Nanobody binding to arsenate reductase

The surface we are looking at on arsenate reductase brings together the end of a helix, the glycine-containing loop that follows it, and a neighbouring strand, with a further helix to one side. A nanobody covers this patch with its three CDR loops and a little of its framework. The structures are all computed, and each gain or loss in binding is likewise a prediction, with no measurement behind it.

The target sequence: MADFTIYHNPRCTKSRETLALLEEHGVKPKVIEYLKTPPTAAQLKDIVAKLGIKPQDLVRKGEEIYKEKYAGKTLTDAQWIAALVKDPILIERPIVISGKRAILGRPPESVEALLR

The starting nanobody: QVQLVESGGGLVQAGGSLRLSCAASGRTSLLFSMGWFRQAPGKEREIVGAINLTAGKTYYADSVRGRVTISRDYAQNTVYLQMNSLKPEDTAVYYCAASEKNVYDKYGRAEFYDYWGQGTQVTVSS

This is the structural model for those sequences.
Amino acid sequence: MADFTIYHNPRCTKSRETLALLEEHGVKPKVIEYLKTPPTAAQLKDIVAKLGIKPQDLVRKGEEIYKEKYAGKTLTDAQWIAALVKDPILIERPIVISGKRAILGRPPESVEALLR
Amino acid sequence: QVQLVESGGGLVQAGGSLRLSCAASGRTSLLFSMGWFRQAPGKEREIVGAINLTAGKTYYADSVRGRVTISRDYAQNTVYLQMNSLKPEDTAVYYCAASEKNVYDKYGRAEFYDYWGQGTQVTVSS
């Protein structure tokens, strides 16, 4: 069956609900706790390409580190990727990947499109 | 195949509001993006706004920025266009469109959309 990966934060309700939804459908995804094992620049480039967004759109602007280091600045795509690598708390979650597709589990039900 | 059906059009006075709906059916799990276009009499079809279905990112044409909002009801496979502060120049047939491809900054280019609804008329009187 298709391989699934979830970039997961166990302290995030939507991340937990998304993982549970996958498991309820018989999927046992590879779980990456991105705060412990941050994605590489290459992995983040792949993620945003599959989501169809710019890197800046993956940034959680509510985080204190965003306000301290990044608010009000104009960064290139490459600089945003570097910022997400350096400060992984900024990465919006959960991200579910299956093959060439990725979906943000916000709401968690969105990932059902990957189960078909 | 994906089918798109618009509803919610009608006659409204200037300054008023309308909410358009686009219900998607069929193989909707293949869709990457959905968008709203409009065509006024004698004019070319133009983008109003679009939504990326994988991450929920919305895009709006400058002519409507700040007056429209696109939202999604995942459970009903429906995308909405909320239009406020309507002007007579907003009078047009509004079309829902969908793409199986990521359209990125090409969201305003009609040729990148694979599926189209039949349209719903919006008329704004002065």
């Amino acid at each position: 069956m298709a391989d699934f990966t979830i970039y997961h934060n166990p302290r995030c309700t939507k991340s937990r609900e998304t993982l549970a939804l996958l498991e309820e459908h018989g999927v046992k995804p590879k779980v990456i706790e991105y705060l412990k094992t941050p994605p590489t620049a290459a992995q983040l480039k792949d993620i945003v390409a599959k989501l169809g967004i710019k890197p800046q759109d993956l940034v959680r602007k509510g985080e204190e580190i965003y306000k301290e280091k990044y608010a009000g600045k104009t960064l290139t795509d490459a600089q945003w990727i570097a910022a997400l690598v350096k400060d992984p708390i900024l990465i919006e979650r959960p991200i579910v990947i299956s093959g060439k597709r990725a979906i943000l589990g916000r709401p968690p039900e969105s990932v059902e499109a990957l189960l078909r | 195949q994906v089918q798109l059906v618009e509803s919610g059009g009608g006659l409204v006075q200037a300054g008023g509001s309308l909410r358009l709906s686009c219900a998607a059916s069929g193989r909707t799990s293949l869709l990457f993006s959905m968008g709203w276009f409009r065509q006024a009499p004698g004019k070319e079809r133009e983008i109003v706004g679009a939504i990326n279905l994988t991450a929920g990112k919305t895009y709006y044409a400058d002519s409507v920025r700040g007056r429209v909002t696109i939202s999604r009801d995942y459970a009903q496979n429906t995308v909405y266009l909320q239009m406020n502060s309507l002007k007579p120049e907003d009078t047009a047939v509004y079309y829902c469109a969908a793409s199986e491809k990521n359209v990125y900054d090409k969201y305003g280019r009609a040729e990148f959309y694979d599926y189209w609804g039949q349209g719903t008329q919006v008329t704004v009187s002065s």

Residues are numbered sequentially along each chain, not by an antibody convention. At the outset, the binder's CDR1 meets the target's R101 and A113, and CDR2 lies across the target's L51, G52, I53 and I103, with a salt bridge from binder K57 to target D57. CDR3 touches the target's G52, while framework residue Y74 rests on the target's E109 and S110. Every change is made in the binder, always on the best design so far.

Mutant 1. A55F is predicted to weaken binding sharply. The original alanine, in CDR2, sits against the target's I53; with phenylalanine there, the complex has no reliable model. The likely reading is that a spot suited to a methyl group has too little room for a ring. We keep the starting design.

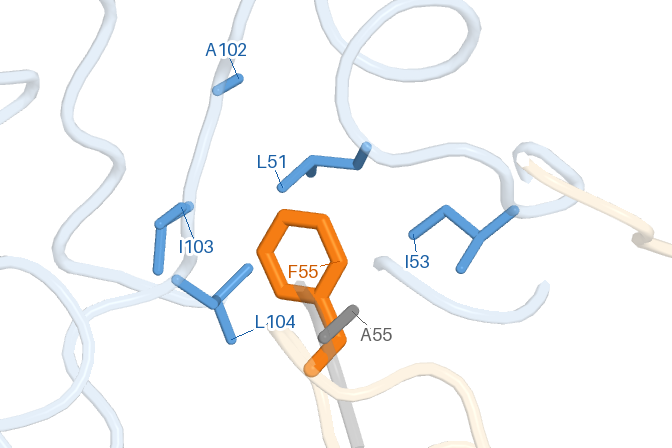
A55F is overlaid on the earlier pose near target L51, I53 and L104, with the old side chain gray, the new one orange and target residues blue. Each close-up shows one of several predicted models, with close polar atoms joined by dashes; a bond that most other predictions lack is treated as absent in the text.

Mutant 2. T54K with Y104F scores far below the starting design. In CDR2, T54 hydrogen-bonds to the backbone of the target's L51, lies against L51 and I103, and pairs backbone to backbone with L104. In CDR3, Y104 touches the target's G52. A long, charged lysine may fit badly beside those hydrophobic residues, but the mutant cannot be placed with confidence, and the tyrosine's lost hydroxyl could matter too.

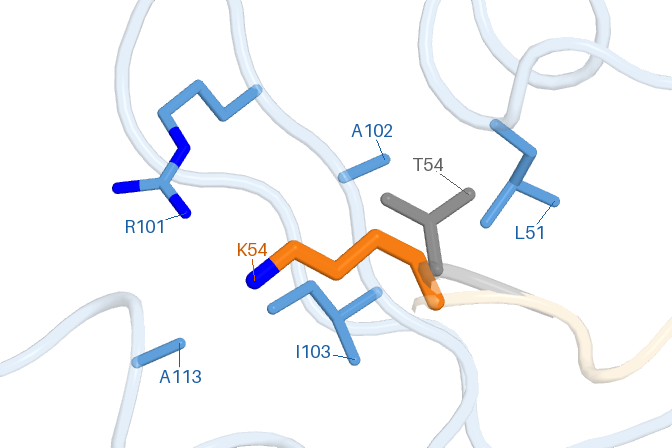
T54K, superimposed on the earlier pose, is shown with target L51, R101 and I103.

Mutant 3. Together, N52S, N102I and Y104H are expected to reduce affinity greatly. All three original residues meet the target's G52: N52 in CDR2 hydrogen-bonds to its backbone and that of L51, while N102 and Y104 rest against it. Serine may be too short to make those bonds, and isoleucine has no polar group to offer. No dependable pose emerges, so we cannot apportion the loss.

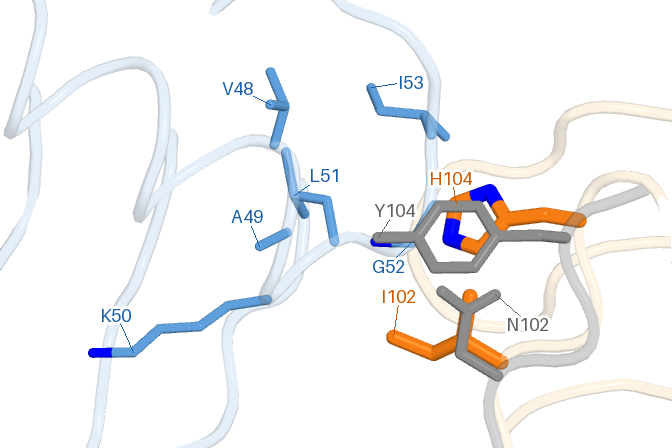
Y104H and N102I are laid onto the earlier pose beside the target stretch from V48 to I53.

Mutant 4. With T54V, A55Y and N102Y, predicted binding is much weaker. Valine keeps the shape of threonine but lacks a hydroxyl to offer the target's L51 backbone. The tyrosines add bulk where smaller residues met the target's I53 and G52. Crowding at binder position 55 would agree with the first mutant, though we have no trustworthy arrangement to inspect.

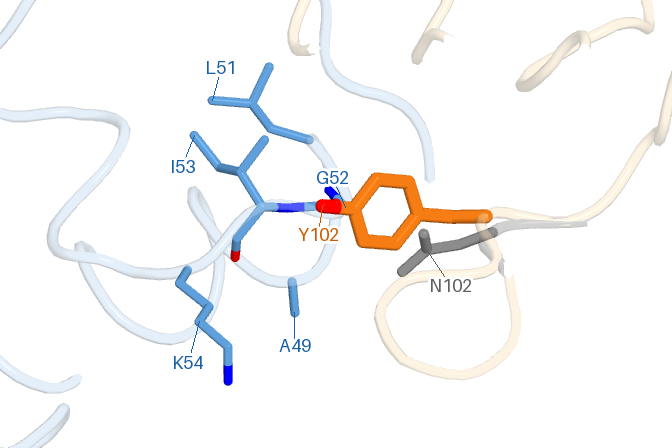
N102Y appears on the earlier pose with target A49, G52, I53 and K54.

Mutant 5. The pair N102S and Y104P also scores far below the starting design. Both CDR3 residues that lay on the target's G52 become smaller, and proline constrains the backbone. Lost surface or a reshaped loop could be responsible; the modelled placement is too uncertain to say.

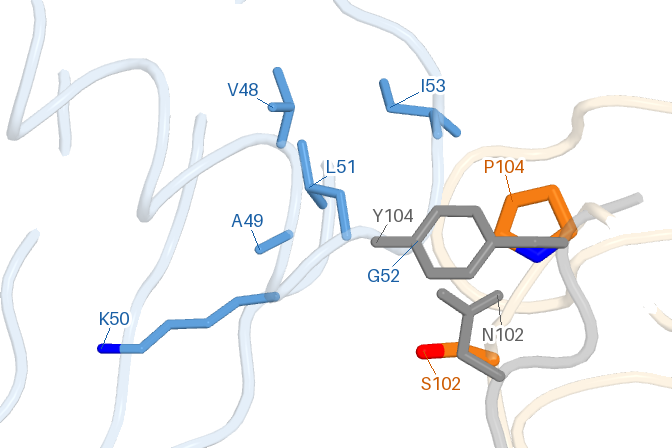
Y104P and N102S are superimposed on the earlier pose near target K50, L51 and G52.

Mutant 6. F32I combined with N52S is predicted to weaken binding severely, leaving no convincing pose. The ring of F32, in CDR1, covers the target's L51 and G52, whose backbone N52 hydrogen-bonds to. Glycine leaves the main chain exposed, so a flat ring and an amide are plausible partners, and this mutant gives up both.

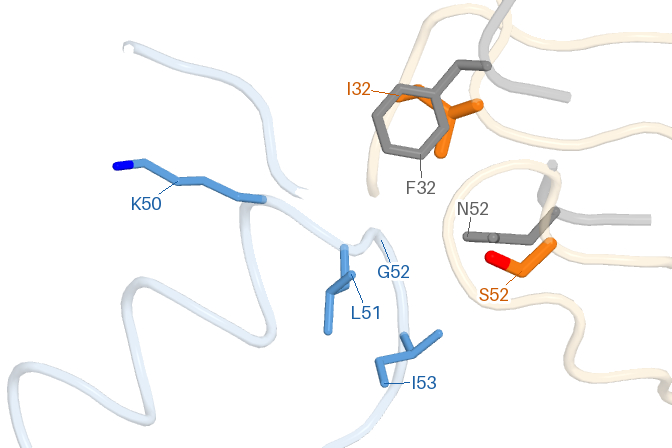
N52S and F32I are shown with target K50, L51, G52 and I53.

Mutant 7. A large drop in affinity is expected for T54P with Y59L. Y59, in CDR2, only grazes the target's G52, whereas T54 bonds to the backbones of the target's L51 and L104. Proline has neither a hydroxyl nor a backbone NH, making it the natural suspect, but the pose is unresolved and the changes come together. The starting design remains our reference.

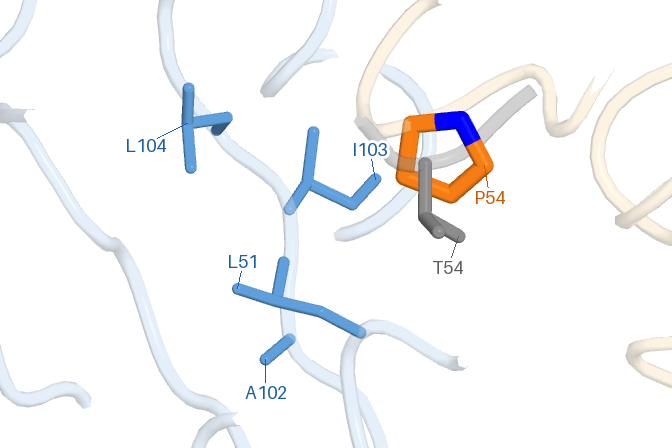
T54P is placed on the earlier pose next to target L51, I103 and L104.

Mutant 8. T54N is predicted to strengthen binding. Asparagine keeps the threonine's contacts with the target's L51, I103 and L104. It adds a hydrogen bond to the target's K50 backbone, and both touches and hydrogen-bonds to R101. Nearby, binder L31 gains a backbone hydrogen bond to that same arginine. An amide reaches farther than a hydroxyl and can both donate and accept, which seems to let it link the target's helix end to its strand. This becomes the best design so far.

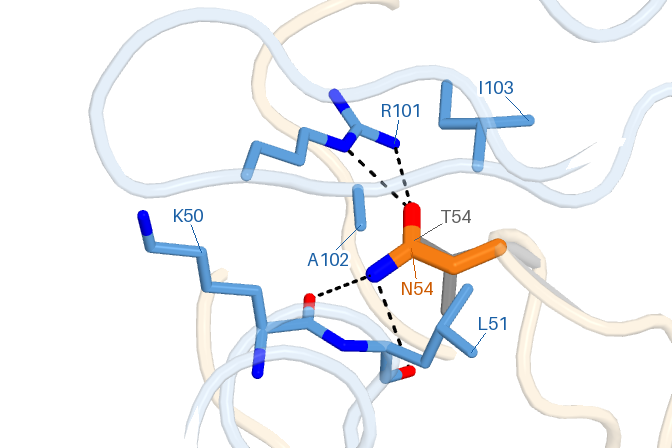
T54N is shown among target K50, L51, R101 and I103.

Mutant 9. N54T with Y107F scores below the best design so far. Going back to threonine gives up the bonds to the target's K50 and R101, and binder L31 loses its bond to R101 as well. CDR3 position 107 has no lasting target contact with either ring. The reversal is therefore the likelier cause, and we keep N54.

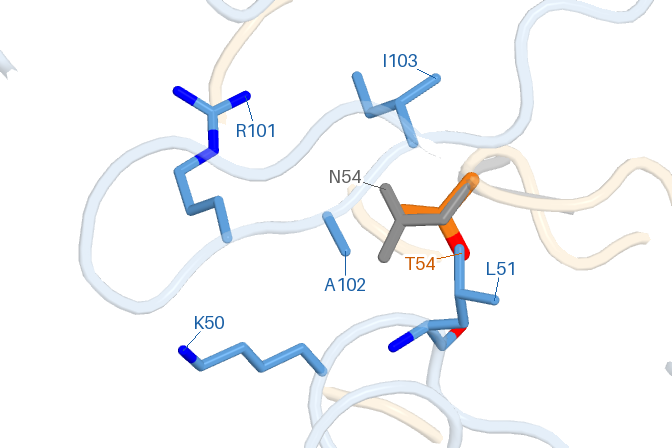
N54T is drawn alongside target K50, L51, R101 and I103.

Mutant 10. N54G and Y104H are together expected to reduce affinity. Glycine retains only the backbone pairing with the target's L104, and binder S29 loses its contacts with the target's R101 and A113. The tyrosine had been resting on the target's K54; histidine touches both that lysine and I53. The vanished asparagine contacts probably explain the decline, although histidine may contribute.

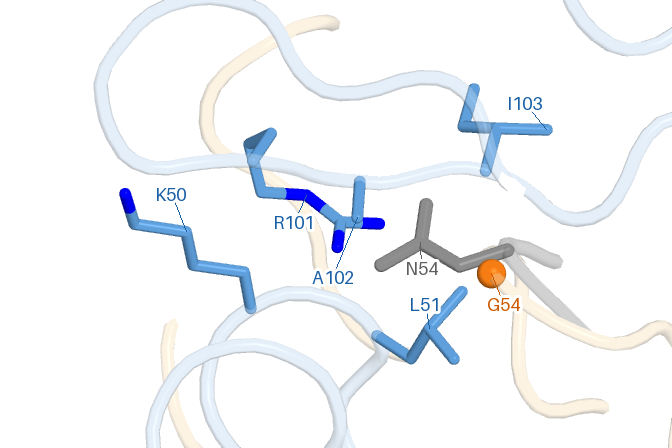
N54G is seen with target K50, L51, R101 and I103.

Mutant 11. The combination of L30S, Y107F and R109K is predicted to strengthen binding. In CDR1, L30 had no steady contact, and serine just brushes the target's R101. CDR3 positions 107 and 109 make no persistent contact before or after, though binder Y104 regains its contact with the target's G52. These small shifts do not really explain the gain or single out one change. All three go into the best design so far.

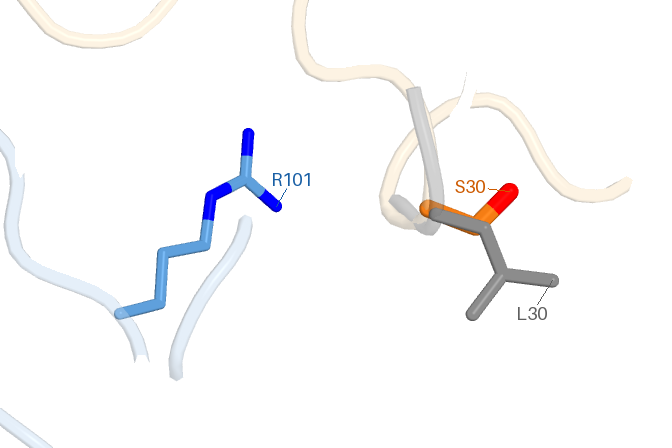
L30S is shown beside target R101.

Mutant 12. On its own, N54F scores far below the best design so far. Phenylalanine still meets the target's I103 and pairs with the L104 backbone, but the asparagine's hydrogen bonds and packing with L51 and R101 disappear. CDR1 adjusts too: binder F32 moves from the target's R101 to L51 and G52, L31 loses its bond to R101, and S29 leaves A113. Despite its hydrophobic neighbours, this site appears to favor a compact polar group, so N54 stays.

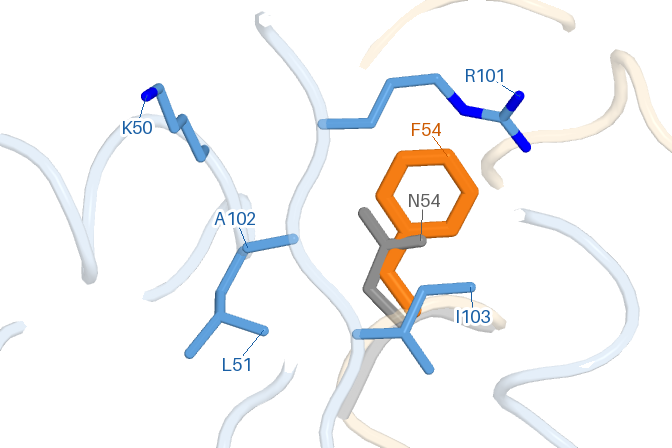
N54F is pictured with target K50, L51, R101 and I103.

Mutant 13. For S29N, N102D and Y104F, the prediction is much weaker binding. At binder position 29, asparagine keeps the backbone bond to the target's R101 and the contact with A113, but loses R116. In CDR3, position 102 comes away from the target's G52, and position 104 from G52 and K54. Aspartate's charge may be unwelcome near backbone carbonyls, though we cannot separate its effect from the other two. None is kept.

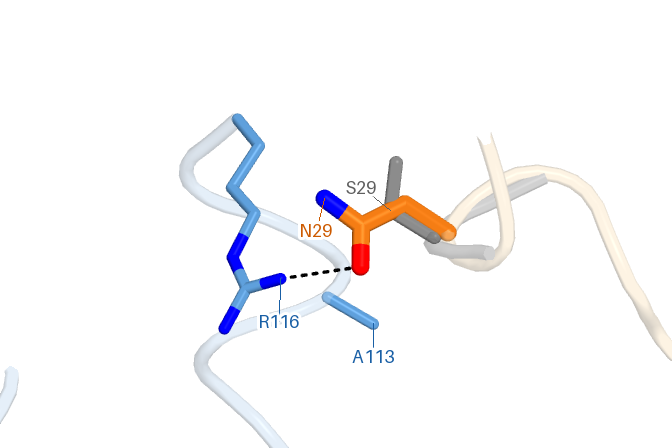
S29N is shown near target A113 and R116.

Mutant 14. S29I with A55L is expected to reduce affinity markedly. Binder S29 sits against the target's A113 and R116, and A55 against the target's I53 and L104. Both become bulkier, and no credible pose results. Crowding would fit the other enlargements tried at these positions, but either change could be responsible, and we drop both.

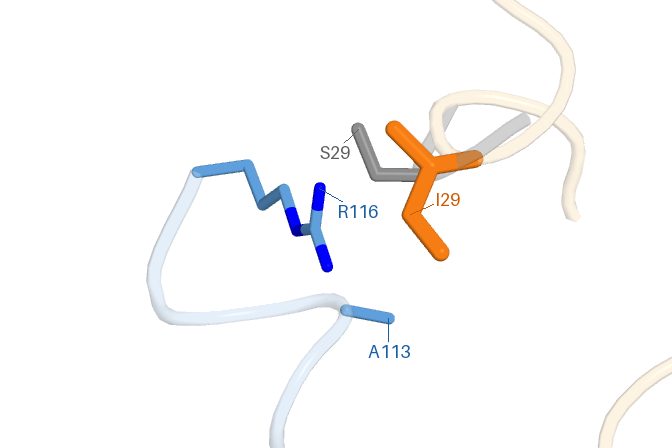
S29I is drawn with target A113 and R116.

Mutant 15. M34T with V103S scores above the best design so far. Position 34, in CDR1, has no regular target contact either way, and the new CDR3 serine only skims the target's G52, where valine had no steady contact. The movement is elsewhere: binder N102 gains a hydrogen bond to the target's K50 backbone, N102 and Y104 leave G52, and Y74 loses a contact with the target's P107. The pair may act indirectly by resettling CDR3, and both changes are kept.

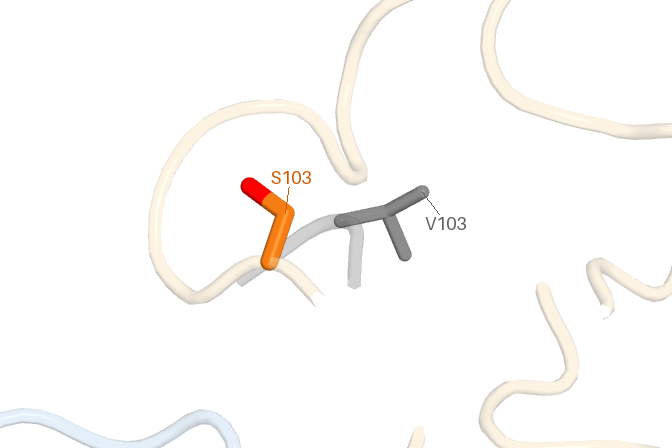
V103S is shown with no target residue close enough to be drawn.

That last mutant is the best design overall, carrying L30S, M34T, T54N, V103S, Y107F and R109K. Its predicted binding is far stronger than that of the start, and its interface is modelled with confidence.

The final nanobody: QVQLVESGGGLVQAGGSLRLSCAASGRTSSLFSTGWFRQAPGKEREIVGAINLNAGKTYYADSVRGRVTISRDYAQNTVYLQMNSLKPEDTAVYYCAASEKNSYDKFGKAEFYDYWGQGTQVTVSS

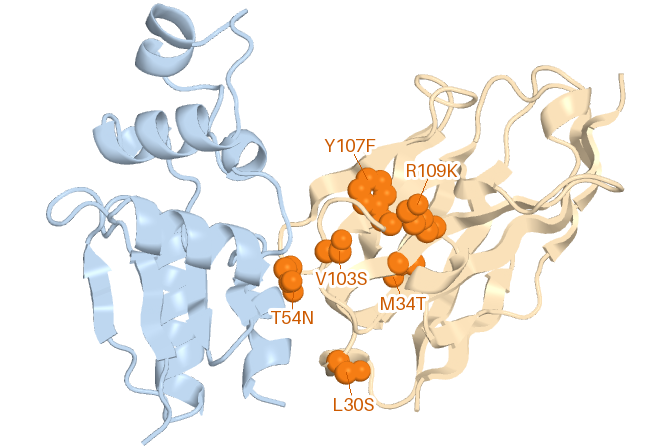
The whole final complex has the target in pale blue and the binder in pale orange, with side chains that differ from the start as orange spheres.

So what does this target want? The predictions favor compact polar side chains that reach its exposed backbone from A49 to G52. The clearest case is asparagine at binder position 54, which bonds to the target's L51 and R101, lies against I103 and pairs with the L104 backbone. Binder N52 bonds to the target's L51 and G52, and N102 to A49 and K50, although neither asparagine was changed alone.

Around that centre, the favored design keeps a small A55 against the target's I53 and L104, and a small S29 against A113. The target's R101 bonds to the backbones of binder S29 and L31 and meets the ring of F32, while binder Y104 covers the target's I53 and K54. The salt bridge from binder K57 and the framework contacts of Y74 persist, though no substitution tests them.

The predictions argue most directly against phenylalanine at binder positions 54 and 55. With less certainty, because the changes came in groups, they also disfavor lysine, valine, proline or glycine at 54, more bulk at 29, serine at 52, and replacing F32, N102 or Y104. The changes that accompany a predicted gain are the amide at 54 and groups of substitutions at the margins of the interface, which leave its main contact residues in place.